# Swapping side chains on a minibinder for bacterial cytidine deaminase

Target, bacterial cytidine deaminase: MARALELARGALAAGEPPFGALVVAPDGAILAEATDEVNGRRDMTWHAEVGAVRRACAAAGPDLRGTTLYTTVEPCPMCFTAAWLARVSRVVFGCTMQEVTRATGGAQRELVVAAAWMNARSGAPLDLLGGVLGARCLELFRGR

Starting binder, 73 residues: QFDPERERRYEEEARREARRKGREFLRQAESGSESELLKAYRFLLLDGNASAAYAFRDNPRFRAAQRRAEALL

In silico complex, binder last:
Amino acid sequence: MARALELARGALAAGEPPFGALVVAPDGAILAEATDEVNGRRDMTWHAEVGAVRRACAAAGPDLRGTTLYTTVEPCPMCFTAAWLARVSRVVFGCTMQEVTRATGGAQRELVVAAAWMNARSGAPLDLLGGVLGARCLELFRGR
Amino acid sequence: QFDPERERRYEEEARREARRKGREFLRQAESGSESELLKAYRFLLLDGNASAAYAFRDNPRFRAAQRRAEALL
Repeated sequence: MARALELARGALAAGEPPFGALVVAPDGAILAEATDEVNGRRDMTWHAEVGAVRRACAAAGPDLRGTTLYTTVEPCPMCFTAAWLARVSRVVFGCTMQEVTRATGGAQRELVVAAAWMNARSGAPLDLLGGVLGARCLELFRGR
Repeated sequence: QFDPERERRYEEEARREARRKGREFLRQAESGSESELLKAYRFLLLDGNASAAYAFRDNPRFRAAQRRAEALL
């Protein structure tokens, strides 16, 4: 999570939304890192989590069993699905989409469907852990 | 920098909190009104406590309380 937070701070400084993500192998090796590149790529699907999963798949093959996705904000339905399809074993996130929506007064558009709800209904739930450095991740959205 | 020991400590703290919140949900579900059950369920799954749902996924009491709450939505 600390590294994902650093990536999100860098995205904010570069004029992107403050989202950071990385995929980590079981041995602790970083397979991929990404930030939101929506504005830079002119691609509304280029979320940090999707970018990290794509890069990890390219580096280590499409099956990411045993890996952990660290991301600063609760993955939206698209990002959760990307991680789940790639067979990521664990998703660890900071703050929730709902917290971000409240903190930004709705300026940050979020499809608020809880990752936990999707995971429970997926038929193959992954290890899902939220609230890791959550307050620090949320602070990047305050003062907007 | 990725620091595995620091990350394990953060994760352990979050999992401990998740177990505490899951147990609290069970207490509220077994002793509370339908309104209190819905409030606890929304807090548990929608307000950033996703880890409790995963941690208790095989607990029969937790599953029953979750089904009760979802039926009220």

The site centres on the target strand from Asp127 to Gly130, with Tyr70, Arg90 and Phe93 on nearby strands. Around it lie the target's N-terminus, its Leu133 loop and its Ala116 helix.

All structures and outcomes here are computed, and none is confirmed by experiment. Each round alters the template, the best binder so far, which is initially the starting design.

## Round 1: Arg6Lys + Ser51Asn

Binder Arg6 grazes target Ala2, while Ser51 rests on target Leu129 and hydrogen-bonds to the target's Gly130 backbone. The binder with both swaps is predicted to underperform the template. No reliable pose emerges. Asparagine may fit poorly against the strand, but neither swap is tested alone.

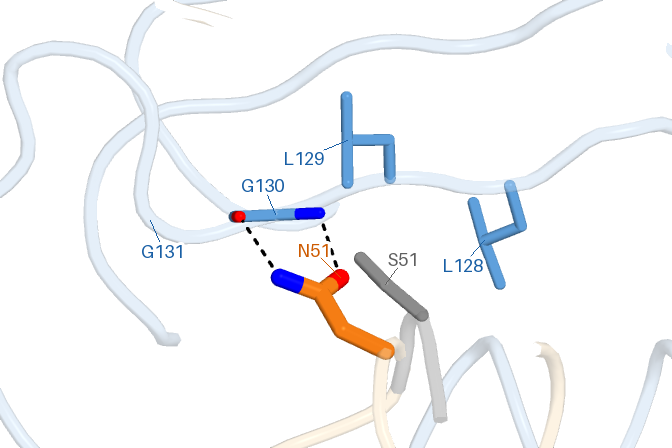
Ser51Asn, with the old side chain gray, the new one orange and target Leu128 to Gly131 blue. Each close-up shows one of several predicted models, with close polar atoms joined by dashes; only those that persist from model to model count as bonds in the text.

## Round 2: Tyr10Val

Tyr10, in the binder's first helix, lies against target Leu133. The valine variant is modelled to bind less tightly than the template. Its placement is uncertain, and valine may be too short to cover that leucine.

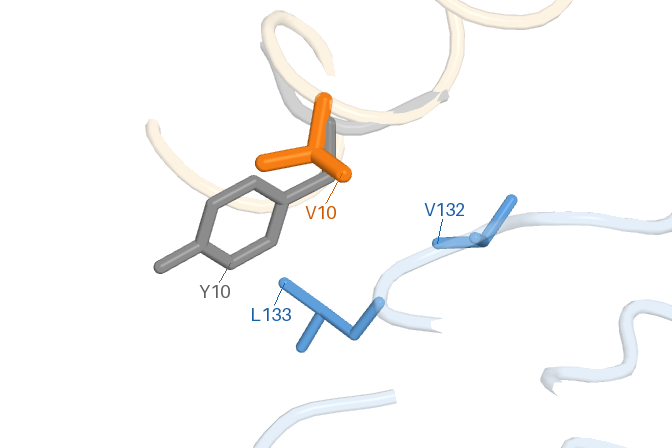
Tyr10Val beside target Val132 and Leu133.

## Round 3: Glu7Tyr + Arg15Leu + Leu46Phe

Binder Glu7 hydrogen-bonds to the backbone of target Met1 and Ala2. Arg15 pairs with target Asp127 and touches target Leu129, close to the like-charged target Arg90. Binder Leu46 skims target Gln98 and Ala114. Predicted binding moves downward from the template. No dependable pose results, plausibly because two polar anchors disappear together.

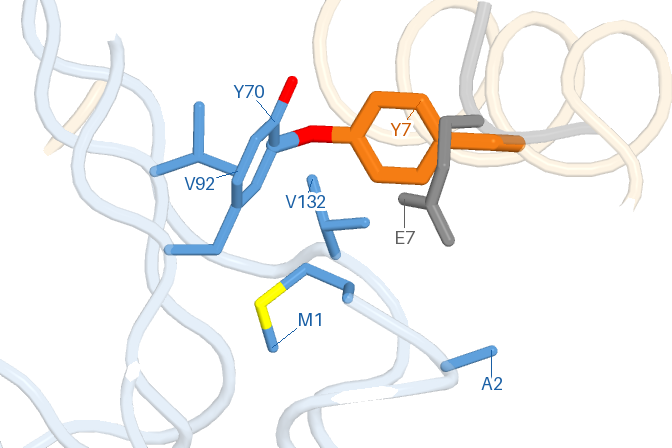
Glu7Tyr near target Met1, Ala2 and Tyr70.

## Round 4: Tyr10Lys

Lysine replaces the binder ring that covers target Leu133. Computed affinity is diminished versus the template. The binder cannot be placed reliably, and a charged, flexible chain probably suits this greasy spot poorly.

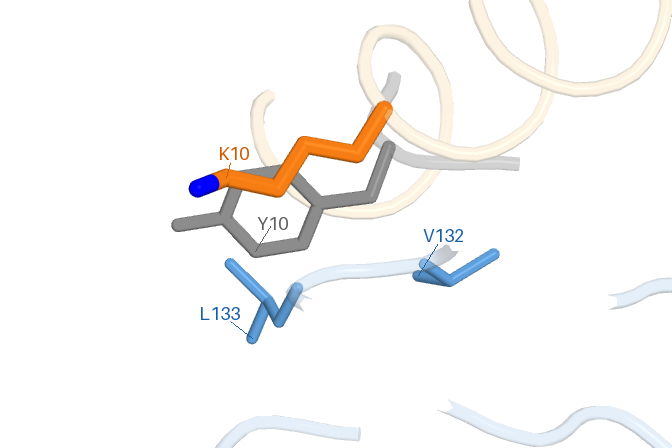
Tyr10Lys beside target Val132 and Leu133.

## Round 5: Arg6Ile + Glu7Leu + Arg15Ile

Three first-helix residues turn hydrophobic: Arg6 near target Ala2, Glu7 at the target's N-terminal backbone, and Arg15 opposite target Asp127. Engagement is expected to be impaired relative to the template. The pose is unresolved, but these side chains cannot supply the former hydrogen bonds or salt bridge.

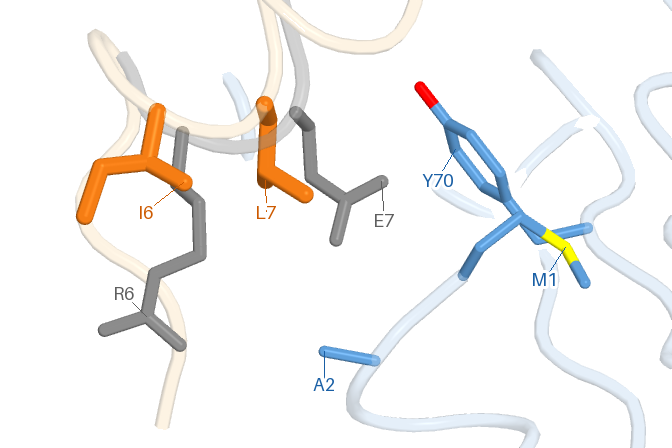
Glu7Leu + Arg6Ile, laid onto the earlier pose, with target Met1, Ala2 and Tyr70.

## Round 6: Tyr10Leu + Gln66Val

Binder Tyr10 meets target Leu133, whereas Gln66, in the fourth helix, has no lasting target partner. The variant is predicted to match the template, which stays unchanged. Leu10 touches target Val132 and Leu133, and binder Leu46 picks up target Trp117. Leucine seems large and greasy enough to replace the ring.

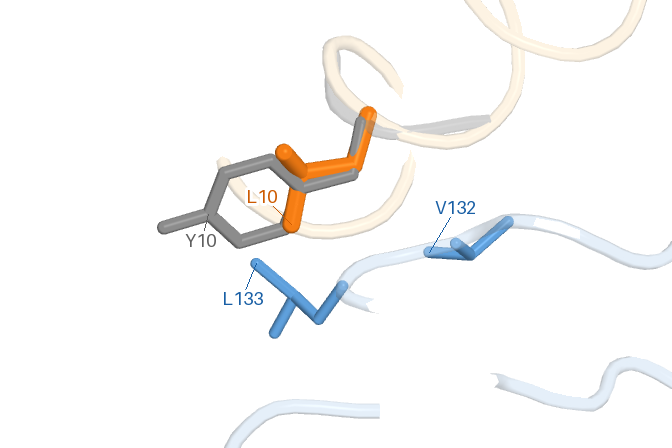
Tyr10Leu beside target Val132 and Leu133.

## Round 7: Phe2Asp + Glu7Lys + Ser51Glu

Binder Phe2 nestles among target Val24, Gly28, Ile30 and Tyr70, while Glu7 and Ser51 hydrogen-bond to target backbone. This variant is modelled to bind less tightly than the template. No trustworthy pose appears. Charge on a hydrophobic patch, charge reversal at position 7 and crowding at 51 could each contribute.

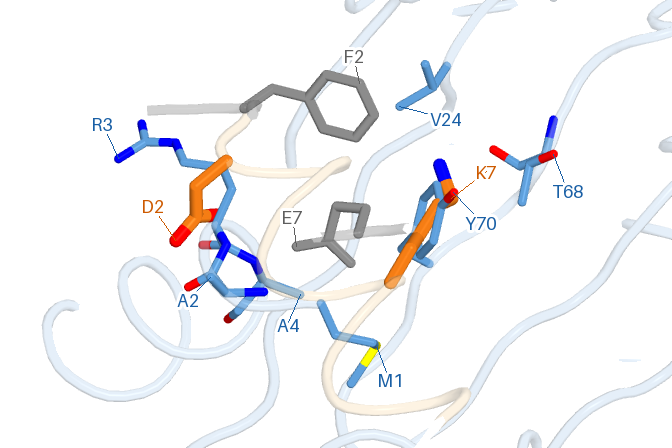
Glu7Lys + Phe2Asp, laid onto the earlier pose, with target Met1, Ala2, Val24 and Tyr70.

## Round 8: Tyr10Ser + Arg15His + Gly48Ser

Binder Tyr10 covers target Leu133, Arg15 bridges to target Asp127, and Gly48 brushes target Thr96 and Gly130. Per the model, binding falls below the template's. The new contacts are uncertain, though lost hydrophobic cover and a weakened charge pair are plausible causes.

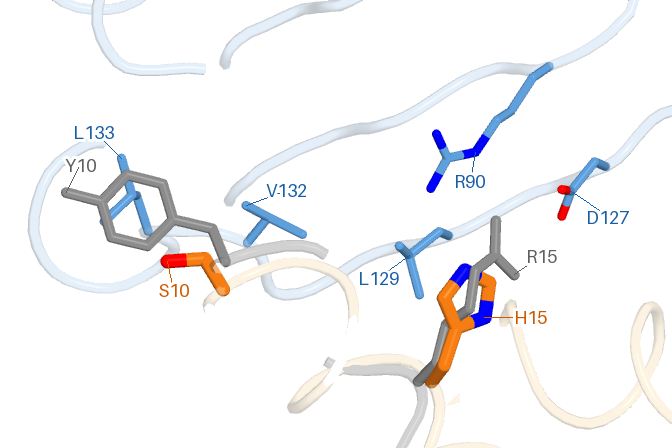
Arg15His + Tyr10Ser with target Arg90, Asp127, Leu129 and Leu133.

## Round 9: Ala50Gly + Tyr54Trp + Gln66Val

Binder loop residue Ala50 touches target Phe93, Ala116 and Leu128. Tyr54, in the third helix, lies on target Leu126 and Asp127, and Gln66 has no steady contact. Predicted affinity improves, and this variant becomes the template.

Trp54 keeps tyrosine's partners, reaches target Pro125 and hydrogen-bonds to target Asp127. Gly50 only skims target Ala116, but binder Asn49 gains target Phe93 and Gly130, and binder Glu11 gains target Val92. Val66 remains unengaged. The broader ring and a resettled loop may both help, and their shares cannot be separated.

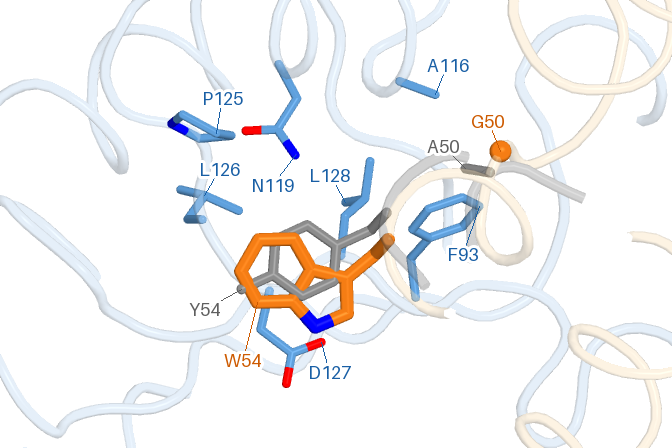
Tyr54Trp + Ala50Gly with target Phe93, Ala116 and Pro125 to Leu128.

## Round 10: Glu7Leu + Tyr41Leu

Binder Glu7 holds the backbone of target Met1 and Ala2, and Tyr41 just reaches target Arg121. Engagement is expected to be severely impaired relative to the template. No credible pose forms. Losing glutamate's hydrogen bonds seems the likelier cause, given Tyr41's marginal contact.

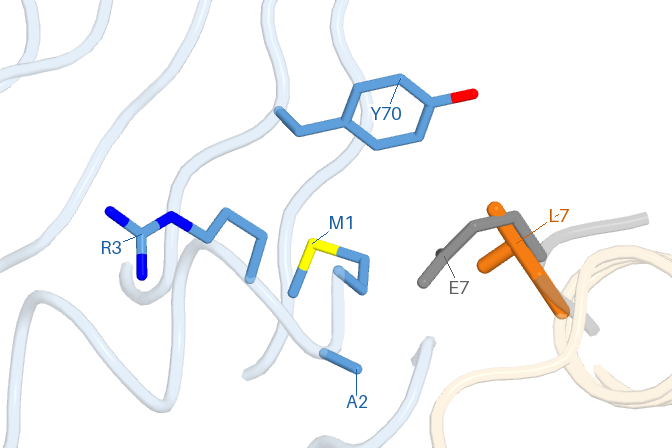
Glu7Leu near target Met1 to Arg3 and Tyr70.

## Round 11: Leu46Tyr

Leu46, in the binder's second helix, only grazes target Ala114 and Trp117. The binder with tyrosine is predicted to outbind the template by a wide margin and replaces it.

Tyr46 settles against target loop residues Val112 and Ala114. Binder Asp47 gains a salt bridge to target Arg102, and target Trp117 gains packing from binder Leu45 and a hydrogen bond from binder Glu70. Meanwhile, binder Phe2 loses its packing against target Val24, Gly28 and Ile30. The longer aromatic side chain probably fills a gap and seats the helix better.

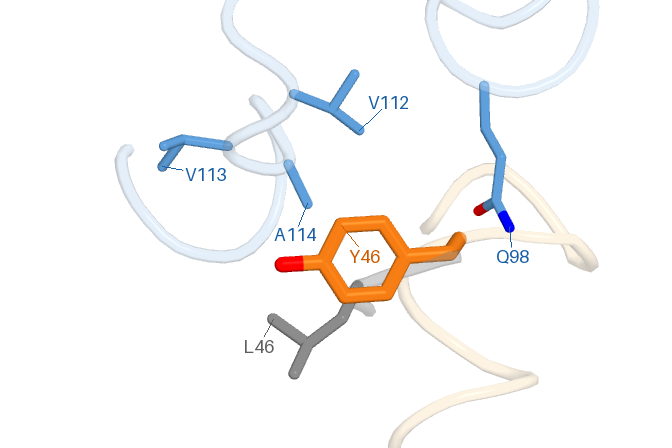
Leu46Tyr, with the old binder laid onto the new pose, beside target Gln98 and Val112 to Ala114.

## Round 12: Gln1Ser + Tyr10Leu

Binder Gln1 brushes target Glu6, and Tyr10 covers target Leu133. The variant is modelled to bind more tightly than the template and is carried forward. Both positions keep their partners, and binder Glu70 loses its bond to target Trp117, so the contacts do not explain the gain.

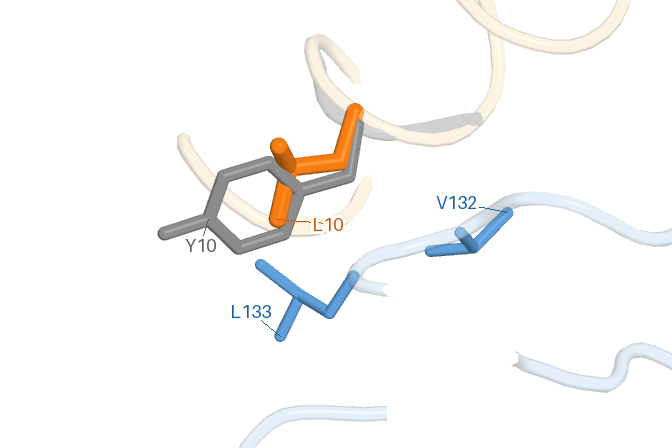
Tyr10Leu with target Val132 and Leu133.

## Round 13: Phe2Val + Glu11Gln + Asp47Ser

Binder Phe2 now touches target Arg3 and Ile30. Glu11 hydrogen-bonds to target Tyr70 and pairs with target Arg90, as Asp47 does with target Arg102. Predicted binding moves downward from the template.

Val2 keeps only target Arg3, Gln11 hydrogen-bonds to target Tyr70 and Arg90, and Ser47 to target Gln98. Binder Glu7 loses its bond to target Ala2, although Glu70 regains target Trp117. Neutral hydrogen bonds may not repay the lost salt bridges, and reduced packing could also matter.

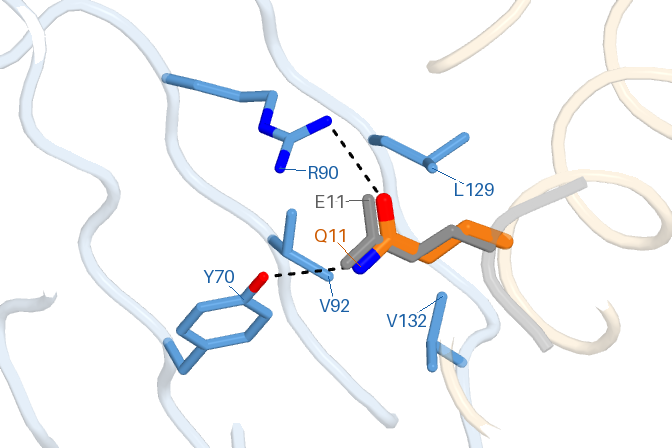
Glu11Gln with target Tyr70, Arg90 and Leu129.

## Round 14: Ser1Gln + Glu34Asp + Trp54Tyr

Binder Ser1 skims target Glu6, Glu34 has no stable target contact, and Trp54 spans target Pro125 to Asp127. Computed affinity is diminished versus the template. Positions 1 and 34 gain no partners. Tyr54 covers the same stretch without the hydrogen bond to target Asp127, a possible cause.

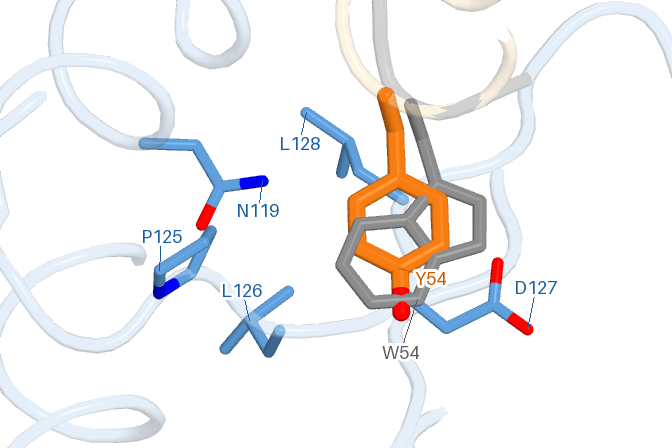
Trp54Tyr with target Asn119 and Pro125 to Leu128.

## Round 15: Glu7Met

Binder Glu7 hydrogen-bonds to the backbone of target Met1 and Ala2. With methionine, engagement is expected to be greatly impaired relative to the template. Met7 touches target Met1 and Leu133 but makes neither bond. This lone swap suggests that hydrophobic contact cannot replace a carboxylate capping the start of the target's helix.

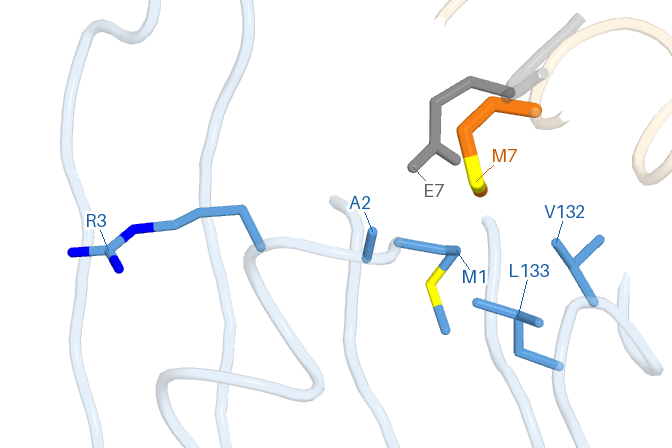
Glu7Met near target Met1, Ala2 and Leu133.

## Round 16: Glu7Leu + Arg15Thr + Trp54Lys

Binder Glu7 anchors the target's N-terminus, while Arg15 and Trp54 share target Asp127. The variant is predicted to underperform the template badly. It has no convincing pose, probably because polar anchors and aromatic packing go at once.

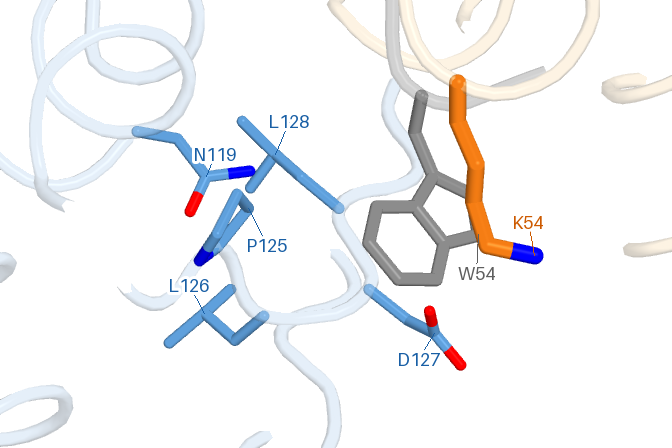
Trp54Lys with target Pro125 to Leu128.

## Round 17: Tyr46Phe + Trp54Tyr

Binder Tyr46 rests on target Val112 and Ala114, and Trp54 on target Pro125 to Asp127. This variant is modelled to bind less tightly than the template. Phe46 keeps its packing and adds target Gln98, while Tyr54 again lacks the bond to target Asp127. The echo of round 14 points to position 54, though the missing hydroxyl at 46 may contribute.

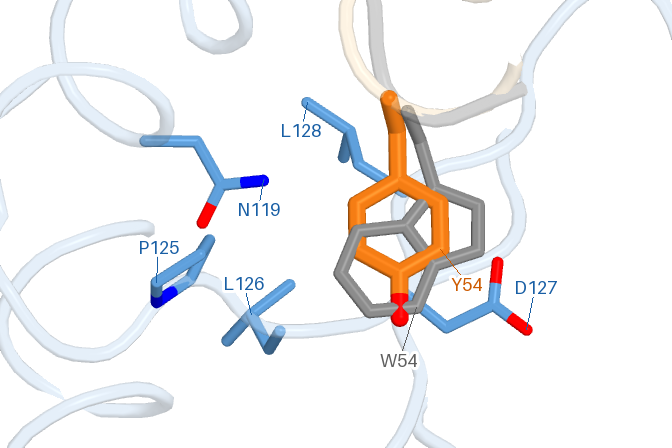
Trp54Tyr beside target Asn119 and Pro125 to Leu128.

## What the predictions favor

The best design, from round 12, carries Gln1Ser + Tyr10Leu + Leu46Tyr + Ala50Gly + Tyr54Trp + Gln66Val. It has a confidently modelled interface and is predicted to bind far better than the start.

Final binder: SFDPERERRLEEEARREARRKGREFLRQAESGSESELLKAYRFLLYDGNGSAAWAFRDNPRFRAAVRRAEALL

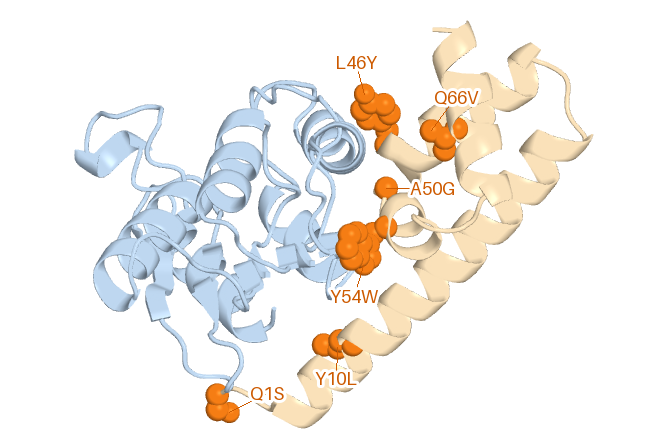
The final complex, with the target pale blue, the binder pale orange and side chains changed from the start as orange spheres.

The predictions favor glutamate at binder position 7 for the target's N-terminal backbone and tyrosine at 46 for its Val112 loop, both supported by single swaps. Position 10 suits a sizeable hydrophobe such as leucine against target Leu133.

Combined swaps support, less directly, binder Trp54 and Arg15 at target Asp127, a small Ser51 at target Gly130, a bulky Phe2 near target Ile30, and acids at 11 and 47 facing target Arg90 and Arg102. The predictions disfavor short or charged residues at 10, the loss of salt bridges and, most clearly, trading Glu7's hydrogen bonds for hydrophobic contact.